Q: The target is the Activator of Hsp90 ATPase homologue 1/2-like C-terminal domain-containing protein from the Bacteroidota/Chlorobiota group, with this sequence: MTTTDFTLTLTTKRTPMEVFNAITNVRGWWSGYYSEVIEGSTREPDDEFVFRAGDGAHYSKQKLVEVIPNKRLVWLITEAELTFVEEKHEWTGTRIIFDISEKAGNTELVFTHEGLNPDFQCFDACAPAWTQYLRNKLLPLIDNTNRMSSNC

The starting design is a 63-residue minibinder: NHLEFFEAFKVYRKAKKRIKALGGDPEVLKAIFQSLMADLQQAKDEEEAKEVAKAYIEEYKNQ

Co-folded model of the target and the binder:
């Protein structure tokens, strides 16, 4: 049967710009479950960051290869090592895609991990983890963006 | 106390591989694998997780 890449749609009353800005604050949403560490830059074209989680269980490096302000972000996975599966490098070459659009007075965010399909060894772990990050971290970050201050 | 997520997942994958090798209806297997992972995440340590996985394998063999 056909397999499809992992995808999830979020809807919010916030503007496309607010959604876009929240997504680039990767430290604000890709955290909170597995002792995650993010090192690098996450906002400008060609920025690279490393994501580590689970005390060495997950390592991946992302490069921001496409940016359309307020509409689209694409991160290419340039390196990966997932120690909890035999195909440790299967994330390498896949893409994390955010597409932002407006529908019926709301903003719609479509998240796609292009290449991550049910045939991946990590799928049964990675798909639920994405759902948790996106629904429980990213969506609240989007909805609260203008109400929080930083004491950086 | 629960077993760390990624350690539970390693046990899950070994059991899934053994159950999948026995064959069967993909929809039945999907339900079994969802239940298996949920139960493994509740295990207190690796030994309990392995016992849970063994029970799943034995139950599937005997259906």
């Amino acid at each position: 049967m056909t397999t499809t890449d992992f995808t999830l749609t979020l809807t919010t009353k916030r503007t496309p710009m607010e959604v876009f800005n929240a997504i680039t604050n990767v430290r604000g949403w890709w955290s909170g479950y597995y002792s995650e560490v993010i090192e690098g830059s996450t906002r400008e074209p060609d920025d690279e960051f490393v994501f580590r989680a689970g005390d060495g269980a997950h390592y991946s490096k992302q490069k921001l290869v496409e940016v359309i302000p307020n509409k689209r972000l694409v991160w290419l996975i340039t390196e990966a090592e997932l120690t909890f599966v035999e195909e440790k490098h299967e994330w390498t070459g896949t893409r994390i895609i955010f597409d932002i659009s407006e529908k019926a007075g709301n903003t719609e965010l479509v998240f796609t991990h292009e290449g991550l399909n049910p045939d991946f060894q990590c799928f049964d772990a990675c798909a639920p983890a994405w759902t948790q990050y996106l629904r429980n971290k990213l969506l609240p970050l989007i909805d609260n963006t203008n109400r929080m201050s930083s004491n950086c | 106390n629960h077993l760390e997520f990624f350690e539970a997942f390693k046990v899950y994958r070994k059991a899934k591989k053994r159950i999948k090798a026995l064959g069967g209806d993909p929809e039945v297997l999907k339900a079994i694998f969802q239940s298996l992972m949920a139960d493994l995440q509740q295990a207190k340590d690796e030994e309990e997780a392995k016992e849970v996985a063994k029970a799943y394998i034995e139950e599937y063999k005997n259906q």

How does it sit on the target?

A: It leads with its first helix. Binder Phe5, Phe6 and Phe9 cover a surface that includes the target's Tyr34, Phe84 and Ala125, and binder Lys10 also leans on Phe84. Target Asp124 takes a hydrogen bond from binder Tyr12 and a salt bridge from Lys16, while binder Arg13 pairs with target Glu86 and hydrogen-bonds to the Gln121 backbone. All structures and binding effects here are computed predictions, not measurements.

Q: Would F9Y in the binder help or hurt the interaction?

A: It is predicted to hurt. Phe9 rests against the target's Phe84, Asp124 and Ala125, and the tyrosine mutant has no reliable placement. Tyrosine adds only a hydroxyl, which may be hard to accommodate as this particular design sits.

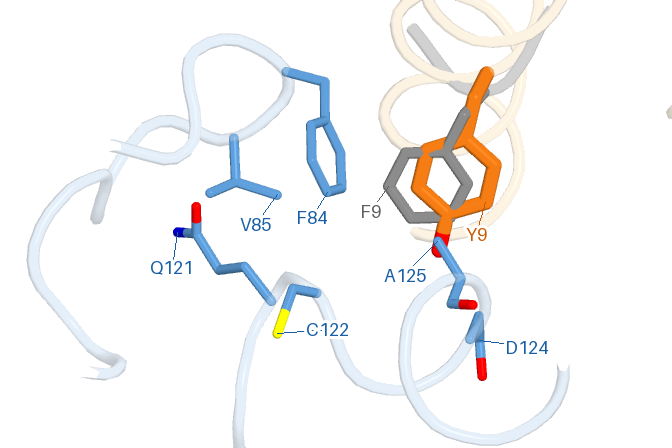
F9Y near target Phe84, Asp124 and Ala125, with the old side chain gray, the new one orange and target residues blue. Each close-up shows one of several predicted models, with close polar atoms joined by dashes; the text follows the consensus of the predictions, so the two can differ.

Q: Does binding survive F6I intact?

A: No, it is expected to weaken. Phe6 lies across the target's Tyr34, Gly54, Ala57 and Phe84, whereas the mutant cannot be positioned with confidence. A short, branched isoleucine probably cannot cover what a flat ring does.

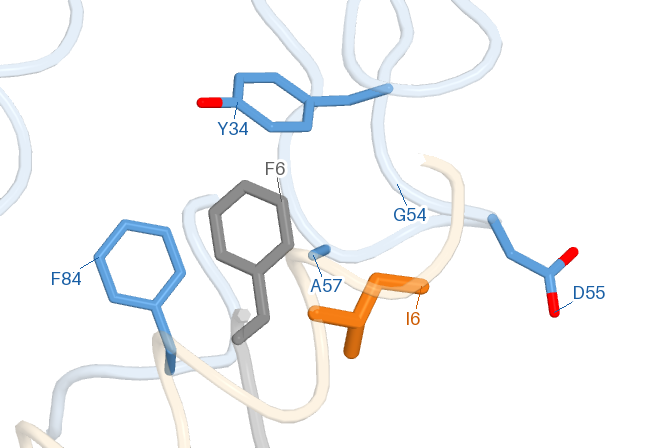
F6I beside target Tyr34, Gly54, Ala57 and Phe84.

Q: How would F9M change the binder's engagement with the target?

A: It weakens predicted engagement. Methionine is hydrophobic but flexible, and may be a poor stand-in for a rigid ring against target Phe84 and Ala125. That is an inference, since the mutant's own contacts are uncertain.

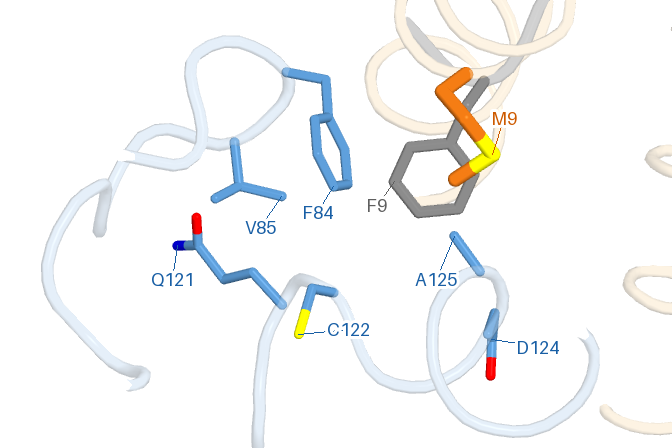
F9M laid onto the starting pose, near target Phe84, Asp124 and Ala125.

Q: Would F5L help or hurt?

A: Hurt, by the prediction. Phe5, early in the first helix, touches target Tyr34 and Ala125, and no dependable arrangement emerges with leucine. The smaller side chain plausibly gives up useful aromatic contact with Tyr34.

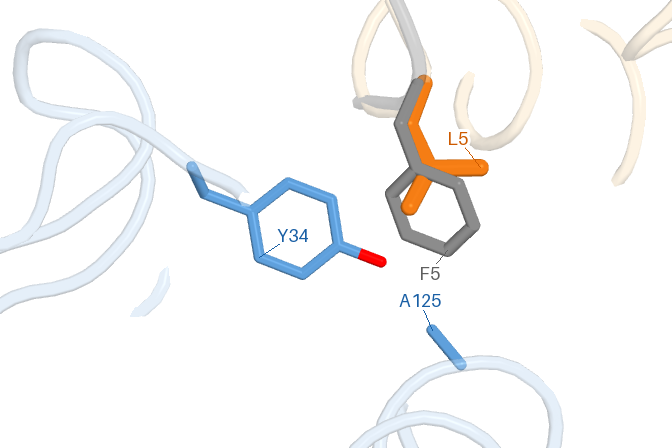
F5L laid onto the starting pose, beside target Tyr34 and Ala125.

Q: Does binding hold up with F6Y?

A: No, modelled binding weakens, and it is unclear where the mutant sits. The ring remains, but a hydroxyl may be unwelcome on the largely nonpolar patch that Phe6 occupies around target Ala57 and Phe84.

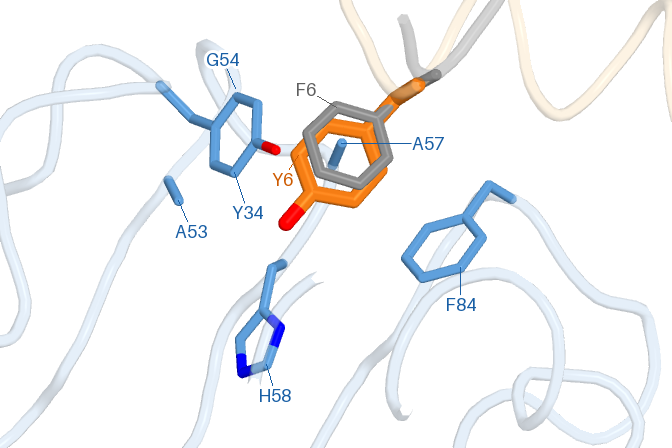
F6Y among target Tyr34, Gly54, Ala57 and Phe84.

Q: What would F9K do to engagement?

A: It is predicted to weaken it. Lysine could in principle pair with target Asp124, but no trustworthy pose supports that. Replacing the ring against target Phe84 with a charge that prefers water probably costs too much.

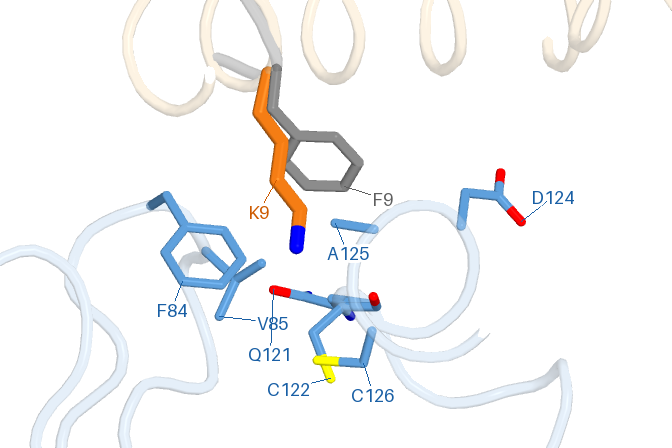
F9K laid onto the starting pose, near target Phe84, Asp124 and Ala125.

Q: Is K10F a help or a hindrance?

A: A predicted hindrance, so the starting design remains the reference, the best design so far. Lys10 lies against target Phe84, while the mutant's placement is unresolved. A stiff ring may fit poorly where a slender chain can bend.

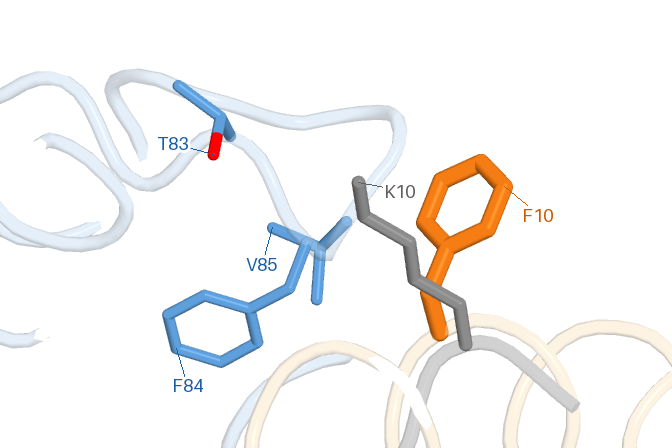
K10F beside target Thr83, Phe84 and Val85.

Q: Does binding survive L40V intact?

A: Yes, and it is predicted to improve, making this mutant the reference. Neither leucine nor valine at this second-helix position keeps contact with the target, and binder Arg13 even loses its hydrogen bond to the target's Gln121 backbone. The contacts do not explain the gain, though altered packing within the binder might.

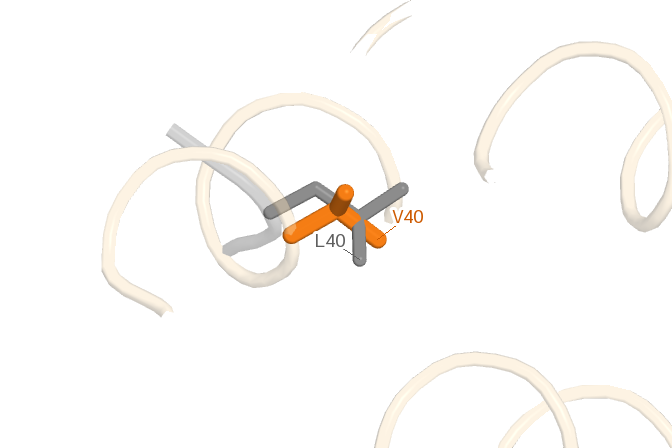
L40V, with no target residue close enough to draw.

Q: With Val40 in place, how would F6Y change engagement?

A: Computed engagement weakens. Tyr6 meets the same target residues as Phe6, namely Tyr34, Gly54, Ala57 and Phe84, and binder Arg13 gains a hydrogen bond to target Gln121. The new hydroxyl shows no bond to the target, so it may be shedding water without compensation.

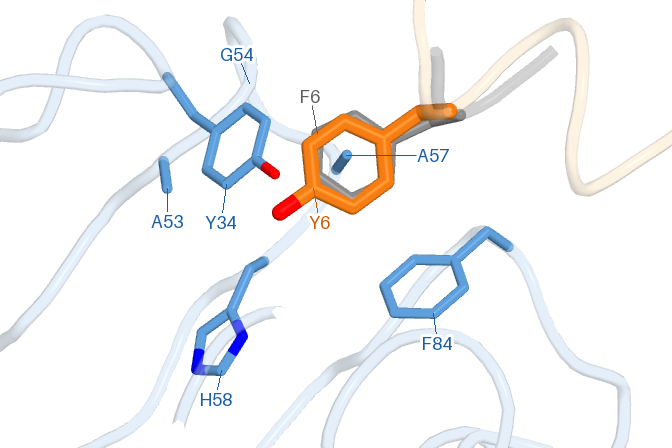
F6Y near target Tyr34, Gly54, Ala57 and Phe84.

Q: Would F6L help or hurt the interaction?

A: It hurts badly in the prediction, leaving no convincing bound arrangement. Leucine, like isoleucine, is hydrophobic without being flat, which suggests that the patch by target Tyr34 and Phe84 needs the shape of a ring as well as its greasiness.

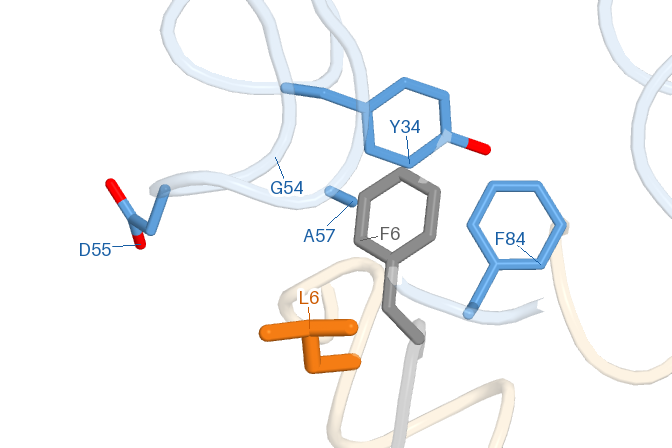
F6L beside target Tyr34, Gly54, Ala57 and Phe84.

Q: Does binding hold up with L36F?

A: Yes, and the predicted improvement is large, so L36F joins L40V in the reference. Position 36, in the second helix, has no lasting target contact before or after. Elsewhere, binder Phe6 now reaches target Ala53, binder Phe9 reaches Cys122, and binder Lys30 settles against Asp124. The larger side chain may adjust how the helices pack and thereby present a better-fitting face.

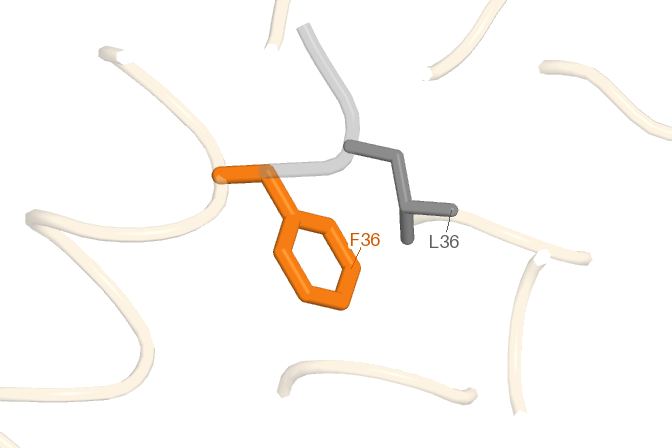
L36F, with no target residue near enough to show.

Q: How would D45N change engagement?

A: It leaves predicted engagement about the same and is not kept. This binder loop position makes no consistent target contact as aspartate or asparagine, so its charge seems to matter little.

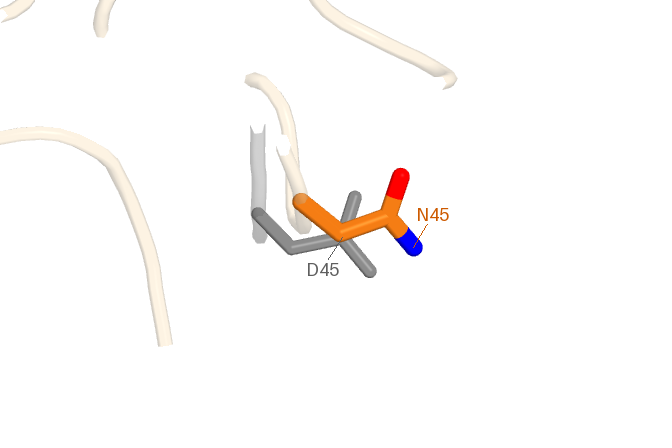
D45N, with no target residue within drawing range.

Q: Would R13N help or hurt?

A: It is expected to hurt. Arg13 forms a salt bridge with target Glu86 and rests on Gln121. The shorter, neutral asparagine hydrogen-bonds to the Gln121 backbone but gives up the salt bridge, and binder Phe6 loses touch with target Ala53. The new bond apparently does not repay those losses.

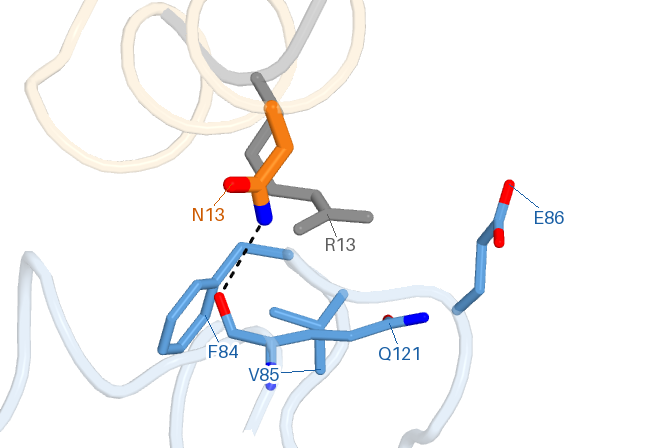
R13N near target Glu86 and Gln121.

Q: Does binding survive F9V+K17R+Q34F intact?

A: No, predicted binding weakens sharply. In the reference, Phe9 sits among target Phe84, Cys122, Asp124 and Ala125, binder Lys17 pairs with target Glu86, and second-helix Gln34 grazes target Pro128. The mutant cannot be placed reliably. Shrinking Phe9 to valine is a reasonable suspect, but the three effects cannot be separated.

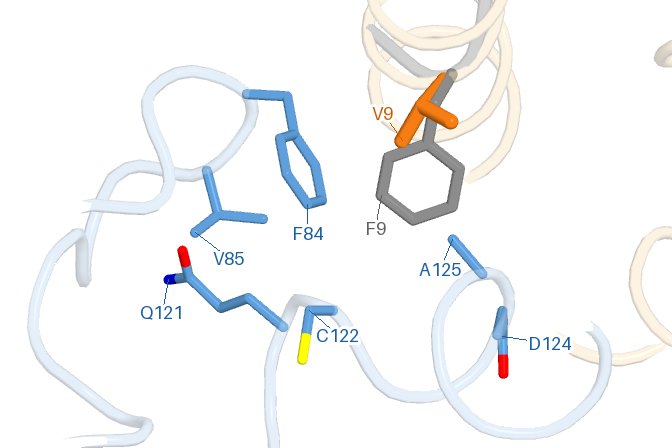
F9V laid onto the reference pose, near target Phe84, Cys122, Asp124 and Ala125.

Q: How would E4N+F9Y+V28E change engagement?

A: It strengthens modelled engagement, and all three substitutions enter the reference. Tyr9 keeps the contacts of Phe9 and adds a hydrogen bond to the target's Gln121 backbone. Binder positions 4, in a loop, and 28, in the second helix, have no persistent target contact either way.

F9Y alone fares worse in the starting design, so perhaps the intervening substitutions let the hydroxyl find a partner. Still, Tyr9 cannot take the credit, because the other two changes arrive with it.

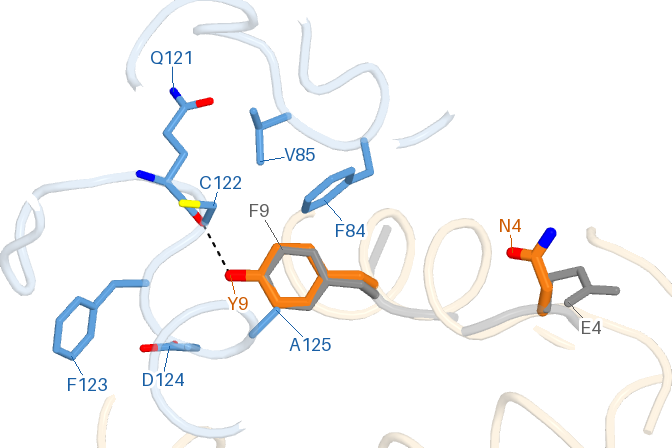
F9Y and E4N, with target Phe84, Gln121, Cys122, Asp124 and Ala125.

Q: Would K17R alone help or hurt?

A: Neither, really, in the prediction, and the reference keeps Lys17. Both side chains form a salt bridge from the first helix to target Glu86, so either positive group appears to serve.

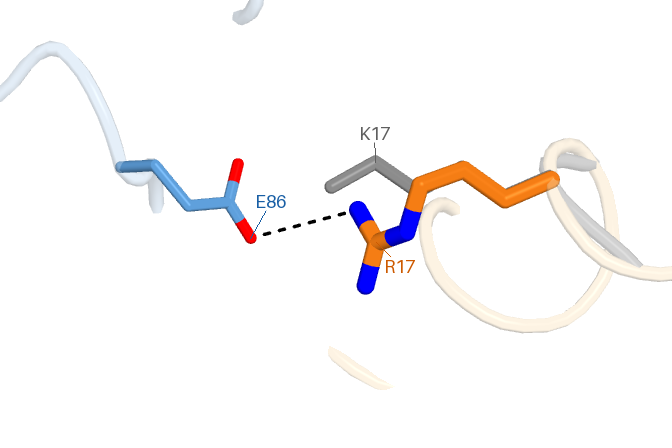
K17R beside target Glu86.

Q: Does binding hold up with F6Y+I19Y+D45N?

A: No, it is computed to weaken greatly. Tyr6 retains the target neighbours of Phe6, while binder positions 19, in the first helix, and 45 still make no regular contact. The binder shifts, and its Met37 comes against target Pro128. The hydroxyl or the bulkier Tyr19 could be responsible, but this mutant cannot single out either.

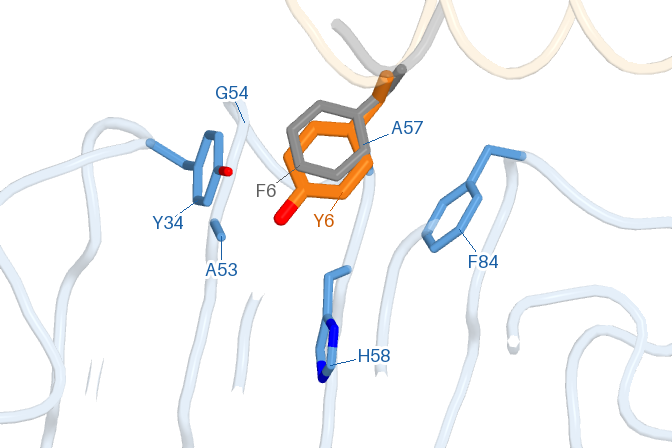
F6Y from the triple mutant, among target Tyr34, Ala53, Gly54, Ala57 and Phe84.

Q: How would F6Y by itself change this reference's engagement?

A: It weakens predicted engagement by a wide margin. Tyr6 still touches target Gly54, Ala57 and Phe84 but loses Tyr34 and Ala53. This substitution is thus enough for a large setback, and its poor showing in every background tried suggests that the patch disfavors the hydroxyl.

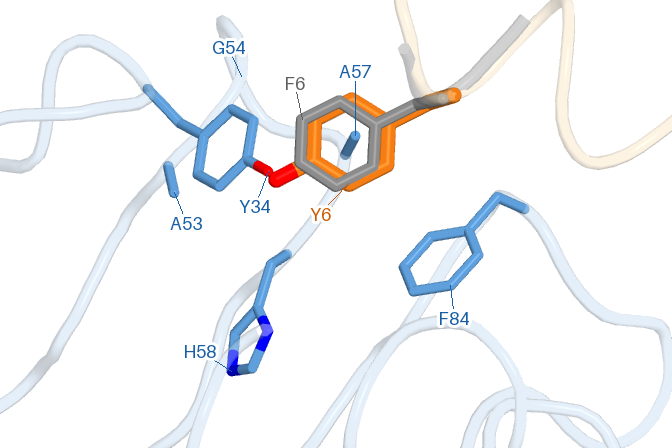
F6Y with target Tyr34, Ala53, Gly54, Ala57 and Phe84.

Q: Which design comes out best overall?

A: The one carrying E4N+F9Y+V28E+L36F+L40V, which has a confidently modelled interface and is predicted to bind far better than the start: NHLNFFEAYKVYRKAKKRIKALGGDPEELKAIFQSFMADVQQAKDEEEAKEVAKAYIEEYKNQ

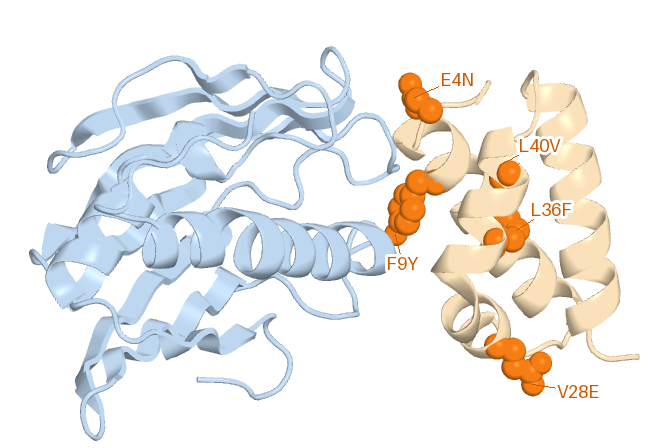
The whole final complex, with the target pale blue, the binder pale orange and side chains that differ from the start as orange spheres.

Q: What does this target want from a binder?

A: The predictions favor aromatic rings at binder positions 5, 6 and 9, covering the surface around target Tyr34, Phe84 and Ala125. Phenylalanine does best among the residues tried at 5 and 6. Position 9 takes phenylalanine or, in a background where its hydroxyl reaches the target's Gln121 backbone, tyrosine.

Around those rings, they favor partners for the target's acids: binder Arg13 and a positive residue at 17 for Glu86, and binder Tyr12, Lys16 and Lys30 for Asp124, which binder Phe33 also touches. Away from the interface, the binder's Phe36 and Val40 each improve predicted binding, so positions without direct contact deserve attention too.

They argue against nonaromatic replacements for the three rings, tyrosine at 6, phenylalanine in place of Lys10, and trading Arg13's salt bridge for a short, neutral side chain.